Substitutions in a minibinder against a Comamonadaceae transcriptional regulator

The target is a transcriptional regulator from Comamonadaceae, or possibly one domain of it.

Target sequence: MNTPHRAQPLDQVAYAIEIVGGAAALARSLNVTTQAVCFWRDGKRRLPESLGARIESATGGRVTRQSLWPDTWKEVWPELIPGTDKHPPALDQKAQAAIKNEVVEAAHA

Starting minibinder, 81 residues: SAAEAQARADAKAEKAALEIIFDYWDKKKEGKPPDYEGLREALRIAERLRRSGSQSYPDIEMTLALDGITIESLERDLRNA

Predicted complex (target, then binder):
């Protein structure tokens, strides 16, 4: 069966783990537990979007936020859409961060 | 060594408890019947790790926090079940 269009690409999570040298190495880089990385790798938990830029940086750009969330990255990071200003105004970035933080906070309730 | 063997056993228990808690949480959020018996077992594992001073207990808390889950909220759920 063809790959589901909205699934988190598990091969991209596994590739990030390979690039940085293992699940424990990625966990240290992200300041999370090795168990959390393993749950993401195995598809048991969804990788939080808030870690996307850090994973991209840890892999030297070889694993990108676009490749990790192919169906939703435009909604989370509109500044990455081709043909837009790649350094959007600081206010827009603060607004996007505040919206993402509120979504995360609401999930705690 | 004995310390290393204990740490591996604790990590295995940590993984098992987390799997049960996440299954409970997902079912609850989806409106499906939650597994209260499983949750009770997972919290017993977590309490044993806490009482023994295992690093796996704060690791459970930290891992759950990424999904907005606290042990206290799970304990409250069991009391109200």
């Amino acid at each position: 069966m063809n790959t589901p269009h909205r699934a988190q690409p598990l091969d991209q999570v596994a590739y990030a783990i390979e690039i940085v040298g293992g699940a424990a190495a990625l966990a240290r880089s992200l300041n999370v537990t090795t168990q959390a990385v393993c749950f993401w790798r195995d598809g048991k938990r969804r990788l939080p979007e808030s870690l996307g830029a850090r994973i991209e940086s840890a892999t030297g750009g070889r694993v990108t936020r676009q490749s990790l969330w192919p169906d939703t990255w435009k909604e989370v990071w509109p500044e990455l859409i081709p043909g837009t200003d790649k350094h959007p105004p600081a206010l827009d970035q603060k607004a996007q961060a505040a919206i993402k933080n509120e979504v995360v906070e609401a999930a705690h309730a | 060594s004995a310390a290393e063997a204990q740490a591996r056993a604790d990590a295995k228990a940590e993984k098992a408890a987390l799997e049960i808690i996440f299954d409970y949480w997902d079912k609850k959020k989806e409106g499906k019947p939650p597994d209260y018996e499983g949750l009770r077992e997972a919290l017993r594992i977590a309490e044993r790790l806490r009482r023994s001073g295992s690093q796996s207990y704060p690791d459970i808390e930290m891992t759950l926090a990424l999904d907005g889950i606290t042990i206290e909220s799970l304990e409250r759920d069991l009391r109200n079940a």

All structures and binding effects here are computed predictions, not measurements.

The first step makes Lys15→Ser/Lys32→Leu in the binder. Lys15, in helix 1, rests against target Gln35, while Lys32 lies in a loop with no consistent target contact. The variant is predicted to bind far worse than the starting design and is dropped. It has no reliable placement on the target, so the contacts cannot show which substitution is responsible.

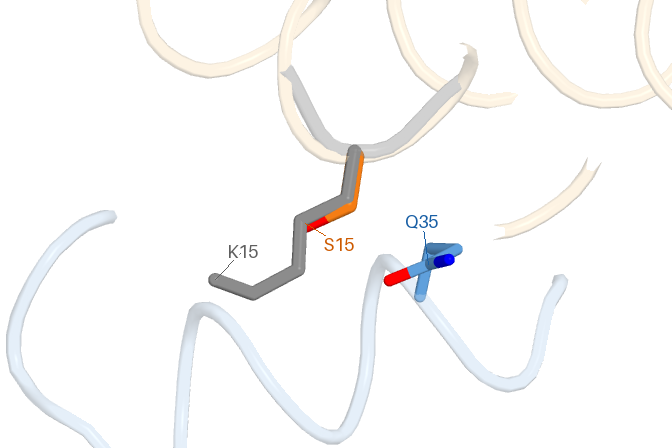
Lys15→Ser beside target Gln35, overlaid on the earlier pose, with the old side chain gray, the new one orange and target residues blue. In every panel, a dashed line is a polar contact in that particular model; a bond that most other predictions lack is treated as absent in the text.

Next comes Glu14→Lys/Leu66→Met. Binder Glu14, in helix 1, only grazes target Gln35, and Leu66, in helix 3, leans on target Val32. The modelled interaction gets much weaker, and no dependable complex emerges. Either the charge reversal or the exchange of branched leucine for flexible methionine could be the cause.

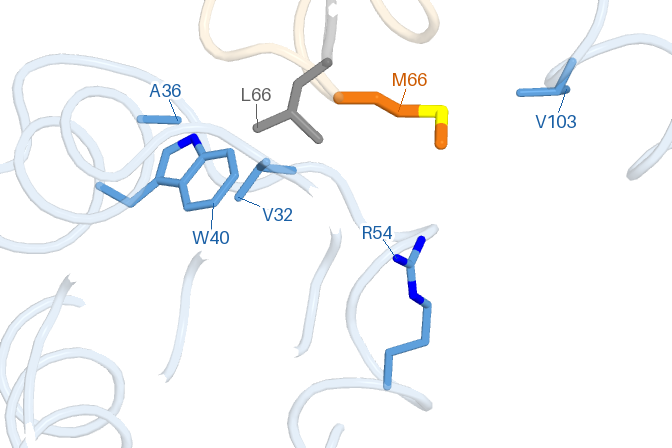
Leu66→Met with target residues including Val32, Ala36 and Trp40.

Leu18→Trp/Thr63→Tyr enlarges a residue on each of these helices. Binder Leu18 touches target Phe39, while Thr63 hydrogen-bonds to target Thr33 and sits against target Ala36. Together the substitutions are predicted to be strongly deleterious. The binder's position becomes uncertain, perhaps because one or both rings crowd the interface.

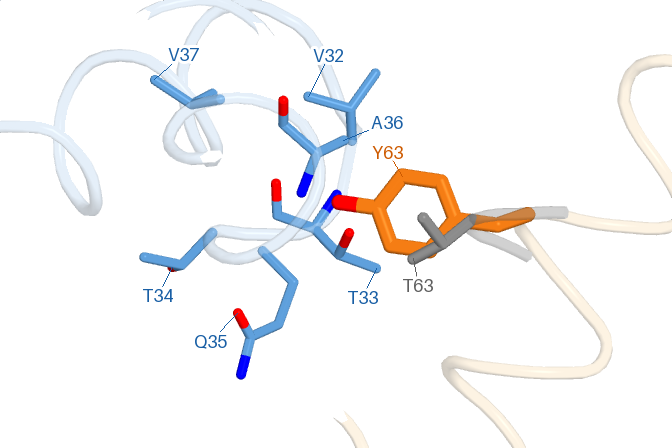
Thr63→Tyr overlaid on the earlier pose, beside target residues Val32 through Val37.

Arg8→Glu/Ala11→Val alters the early part of helix 1. Binder Arg8 has no lasting target contact, and Ala11 has a backbone hydrogen bond with target Gln35. This variant is predicted to bind better and becomes the best design so far. Glu8 has no regular partner on the target either, and Val11 only brushes Gln35, so the contacts do not explain the gain. Both substitutions carry forward.

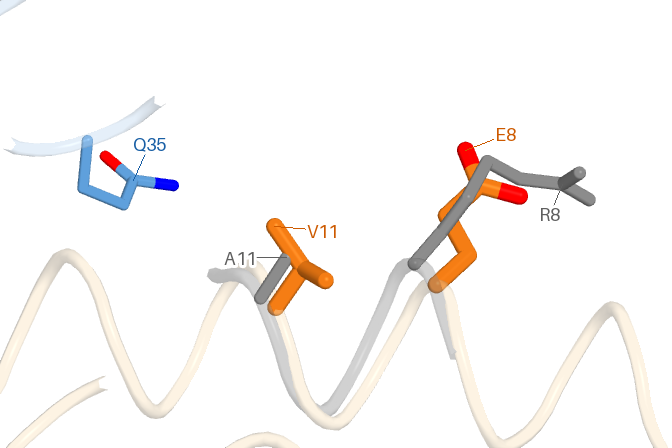
Arg8→Glu/Ala11→Val with target Gln35.

Phe22→Tyr/Leu66→His adds polarity at two hydrophobic positions. Binder Phe22, in helix 1, lies against target Phe39 and Arg45, and Leu66 now touches target Trp40 as well as Val32. Predicted binding falls far below that of the best design so far, with no convincing bound arrangement. Burying a hydroxyl or an imidazole without a hydrogen-bond partner may be costly, though the two effects cannot be separated here.

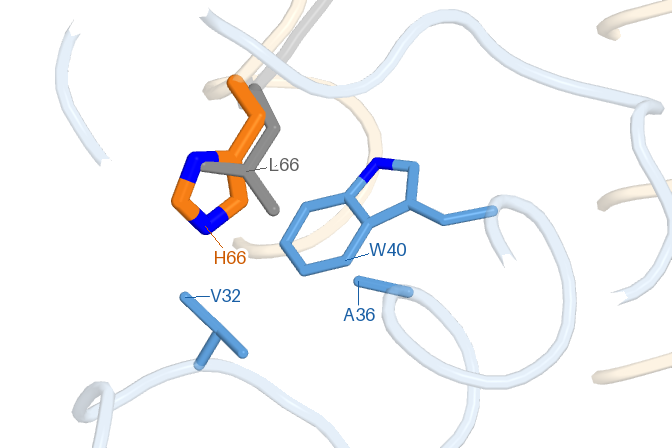
Leu66→His superimposed on the earlier pose, with target Val32, Ala36 and Trp40.

Glu19→Ala/Asp67→Phe replaces two of the binder's acids. Glu19, in helix 1, touches target Phe39 and forms a salt bridge with target Lys44, while Asp67, in helix 3, forms one with target Arg45. The modelled interaction weakens sharply, and the binder has no clear position. Neither new side chain can pair with a positive charge, which plausibly accounts for the loss.

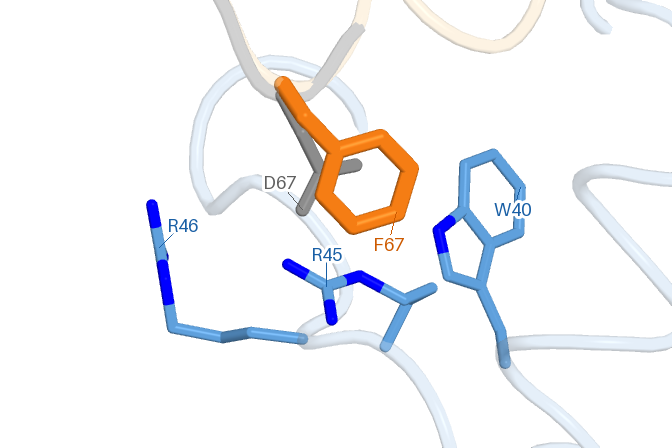
Asp67→Phe laid onto the earlier pose, with target Trp40, Arg45 and Arg46.

Leu18→Glu changes a single binder residue, which at this stage contacts target Gln35 and Phe39. The substitution is predicted to be highly deleterious, leaving no trustworthy model of the complex. A carboxylate is costly to remove from water and probably a poor replacement for hydrocarbon beside the target's phenyl ring.

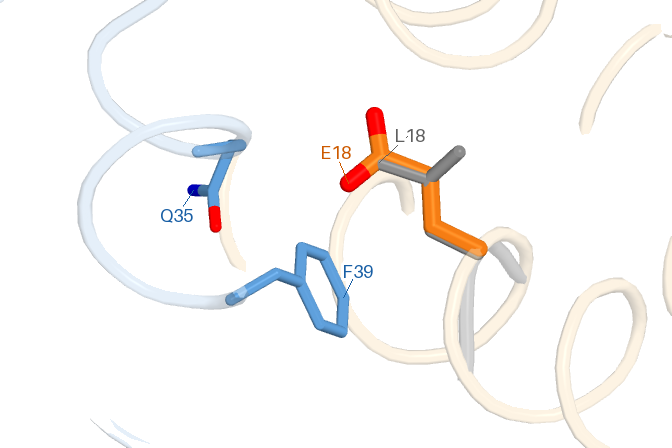
Leu18→Glu overlaid on the earlier pose, with target Gln35 and Phe39.

Asp67→Glu adds a methylene group to the binder acid that pairs with target Arg45. The modelled interaction gets stronger, and Glu67 is kept. The salt bridge has the same partner as before, so the longer side chain may simply reach it with better geometry.

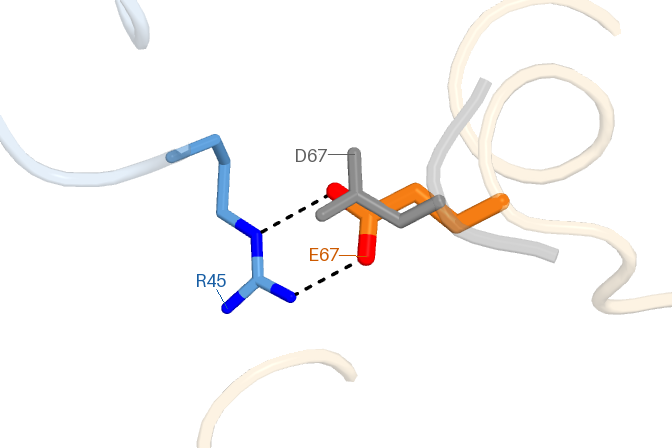
Asp67→Glu beside target Arg45.

Glu67→Phe then exchanges that partner of target Arg45 for an aromatic ring, this time with binder Glu19 intact. The variant is predicted to bind much worse and cannot be placed with confidence. Although a ring can stack against arginine, this position appears to need the negative charge.

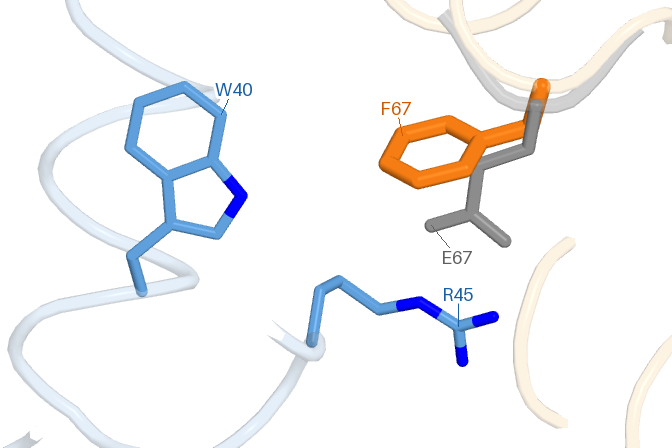
Glu67→Phe superimposed on the earlier pose, with target Trp40 and Arg45.

In helix 3, Met62→Lys replaces a binder residue that rests on target Thr33. The change is predicted to be beneficial and joins the best design so far. Lys62 lies along target Asn31, Val32 and Thr33 and hydrogen-bonds to Asn31. Its long hydrocarbon stem probably preserves the packing that methionine supplies, while its amino group adds a polar anchor.

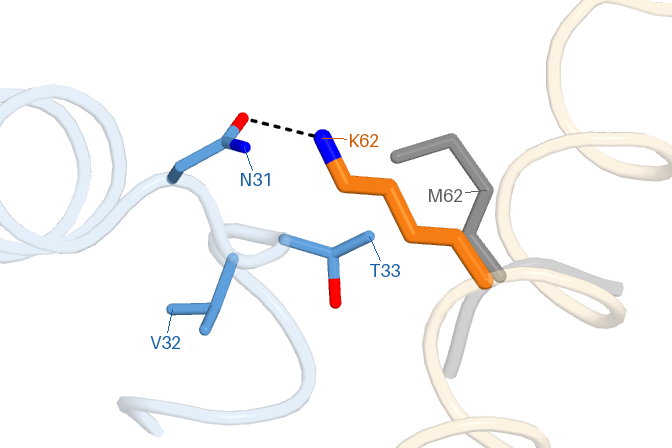
Met62→Lys with target Asn31, Val32 and Thr33.

Phe22→Met puts a flexible chain in place of the binder ring that touches target Phe39 and Arg45. The modelled interaction gets weaker, so Phe22 stays. Met22 still meets Arg45 but loses Phe39, which binder Thr63 now touches. The broad face of phenylalanine seems better suited to covering both target side chains at once.

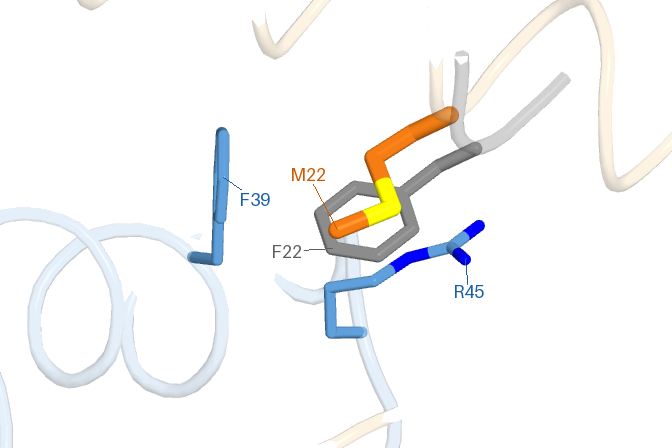
Phe22→Met with target Phe39 and Arg45.

Lys62→Thr shortens the binder side chain that spans target Asn31, Val32 and Thr33. Binding is predicted to be far worse. Thr62 touches only Thr33, and the hydrogen bond to Asn31 is gone. Taken with the methionine result, this suggests that the position benefits from length and a polar tip together.

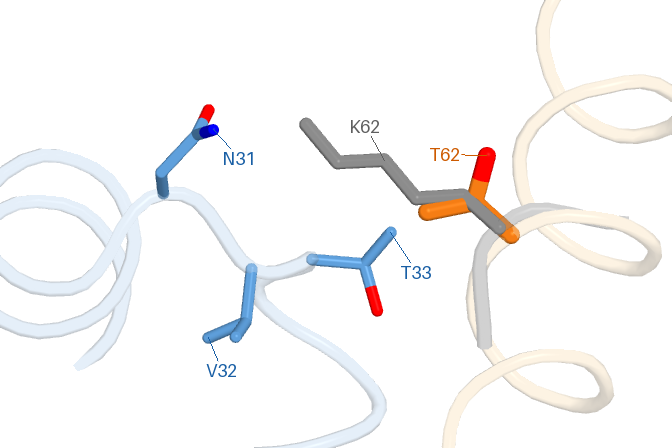
Lys62→Thr beside target Asn31, Val32 and Thr33.

Glu67→Pro returns to the binder's salt bridge with target Arg45. This step is predicted to be severely deleterious, and the bound arrangement becomes uncertain. Proline has no charge and lacks the backbone amide hydrogen that a helix uses, so it may distort helix 3 as well as remove the ion pair.

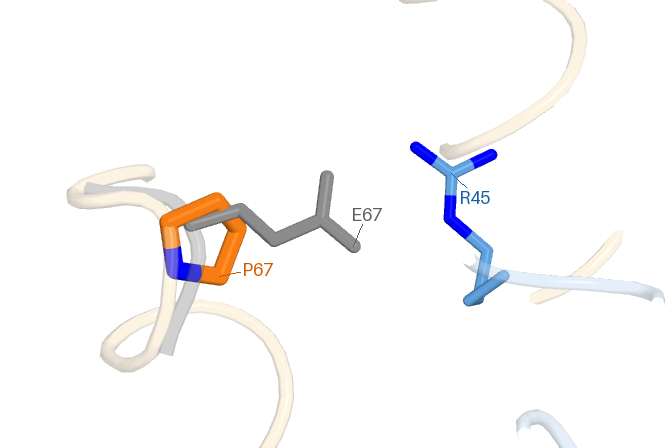
Glu67→Pro laid onto the earlier pose, with target Arg45.

Lys15→Ser/Thr63→Phe changes both contacting helices. Binder Lys15 touches target Gln35 and sits near the like charge of target Lys44, while Thr63 hydrogen-bonds to target Thr33 and contacts target Ala36. The pair is predicted to bind better, and both substitutions are kept. Ser15 hydrogen-bonds to Gln35. Phe63 gives up the bond to Thr33 but spreads across target Gln35, Ala36, Phe39 and Arg45, and binder Glu67 now presses against Arg45 as well as pairing with it.

Wider packing, the new hydrogen bond and relief of charge repulsion could all contribute. Ser15 also appears in the first step, so its presence alone does not decide the outcome, and the accompanying substitutions evidently matter.

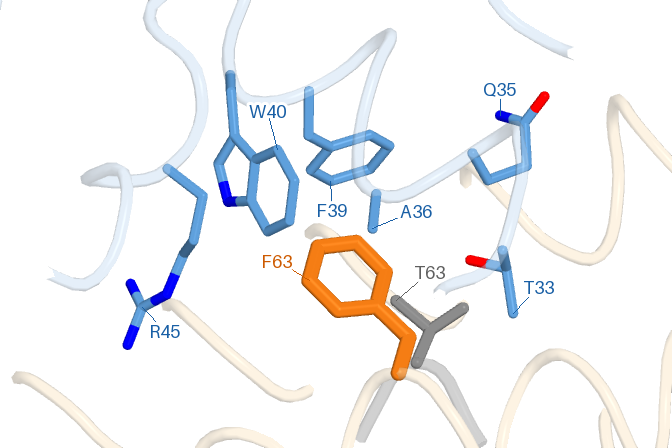
Thr63→Phe with target Thr33, Gln35, Ala36, Phe39, Trp40 and Arg45.

Phe63→Leu puts a smaller hydrophobic group where the binder meets target Gln35, Ala36, Phe39 and Arg45. The modelled interaction becomes much weaker. Leu63 keeps Gln35 and Ala36 but reaches neither Phe39 nor Arg45, and binder Glu67 loses its added packing against Arg45. The ring's size and flat shape therefore appear to matter beyond hydrophobicity alone.

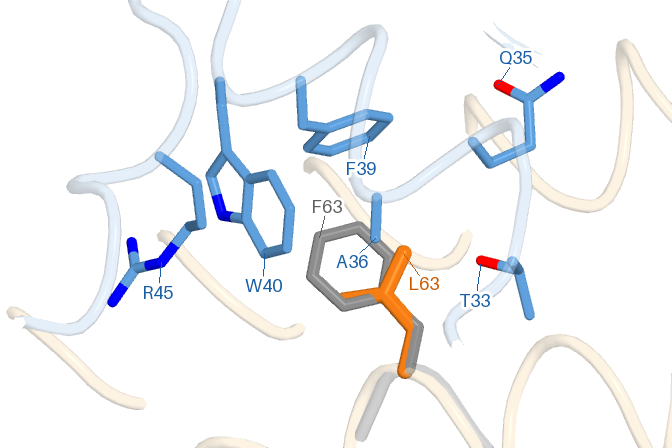
Phe63→Leu with target residues including Gln35, Ala36, Phe39 and Arg45.

Leu66→Ala trims the binder side chain lying against target Val32 and Trp40 to a methyl group. The variant is predicted to bind far worse, with no well-defined position on the target. Alanine is probably too short to cover this hydrophobic patch, and Leu66 is retained.

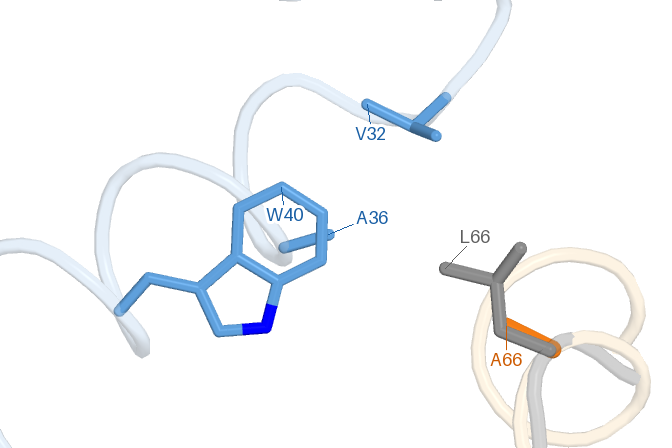
Leu66→Ala overlaid on the earlier pose, with target Val32, Ala36 and Trp40.

The best design overall carries Arg8→Glu/Ala11→Val/Lys15→Ser/Met62→Lys/Thr63→Phe/Asp67→Glu. It is predicted to bind far better than the starting design, and its interface is modelled with confidence.

Final sequence: SAAEAQAEADVKAESAALEIIFDYWDKKKEGKPPDYEGLREALRIAERLRRSGSQSYPDIEKFLALEGITIESLERDLRNA

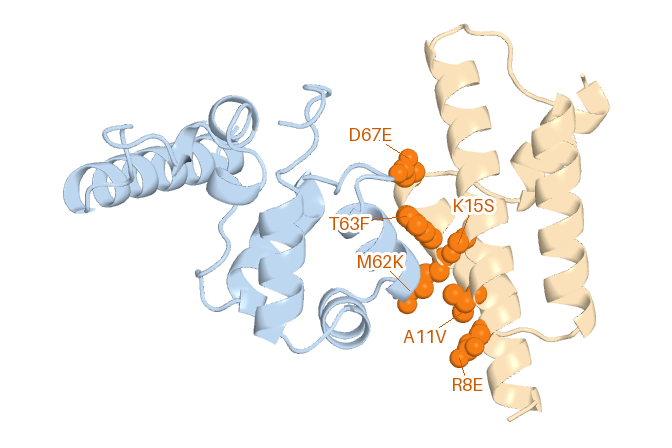
The whole final complex, with the target pale blue, the binder pale orange and the side chains that differ from the start as orange spheres.

The predictions favor a binder that covers target Val32, Ala36, Phe39 and Trp40 with hydrophobic side chains from helices 1 and 3. On the binder, that means leucine at 18 and 66 and phenylalanine at 22 and 63, where each ring reaches both target Phe39 and Arg45.

Around this center, they favor an acid at binder position 67 to pair with target Arg45, preferably glutamate, and lysine at 62 to reach target Asn31. The best model also has salt bridges from binder Glu19 to target Lys44 and from binder Asp26 to target Arg45. Binder Val11, Glu14 and Ser15 meet target Gln35, and binder Asp59 rests on target Thr33. These further contacts are reasonable to preserve, although no step isolates their value.

The predictions argue against a negative charge at binder position 18, methionine at 22, leucine at 63, short side chains at 62 or 66, and loss of the acid at 67. Tryptophan at 18, tyrosine at 22 or 63, and methionine or histidine at 66 appear only in pairs predicted to bind much worse, so they call for caution but are not individually ruled out.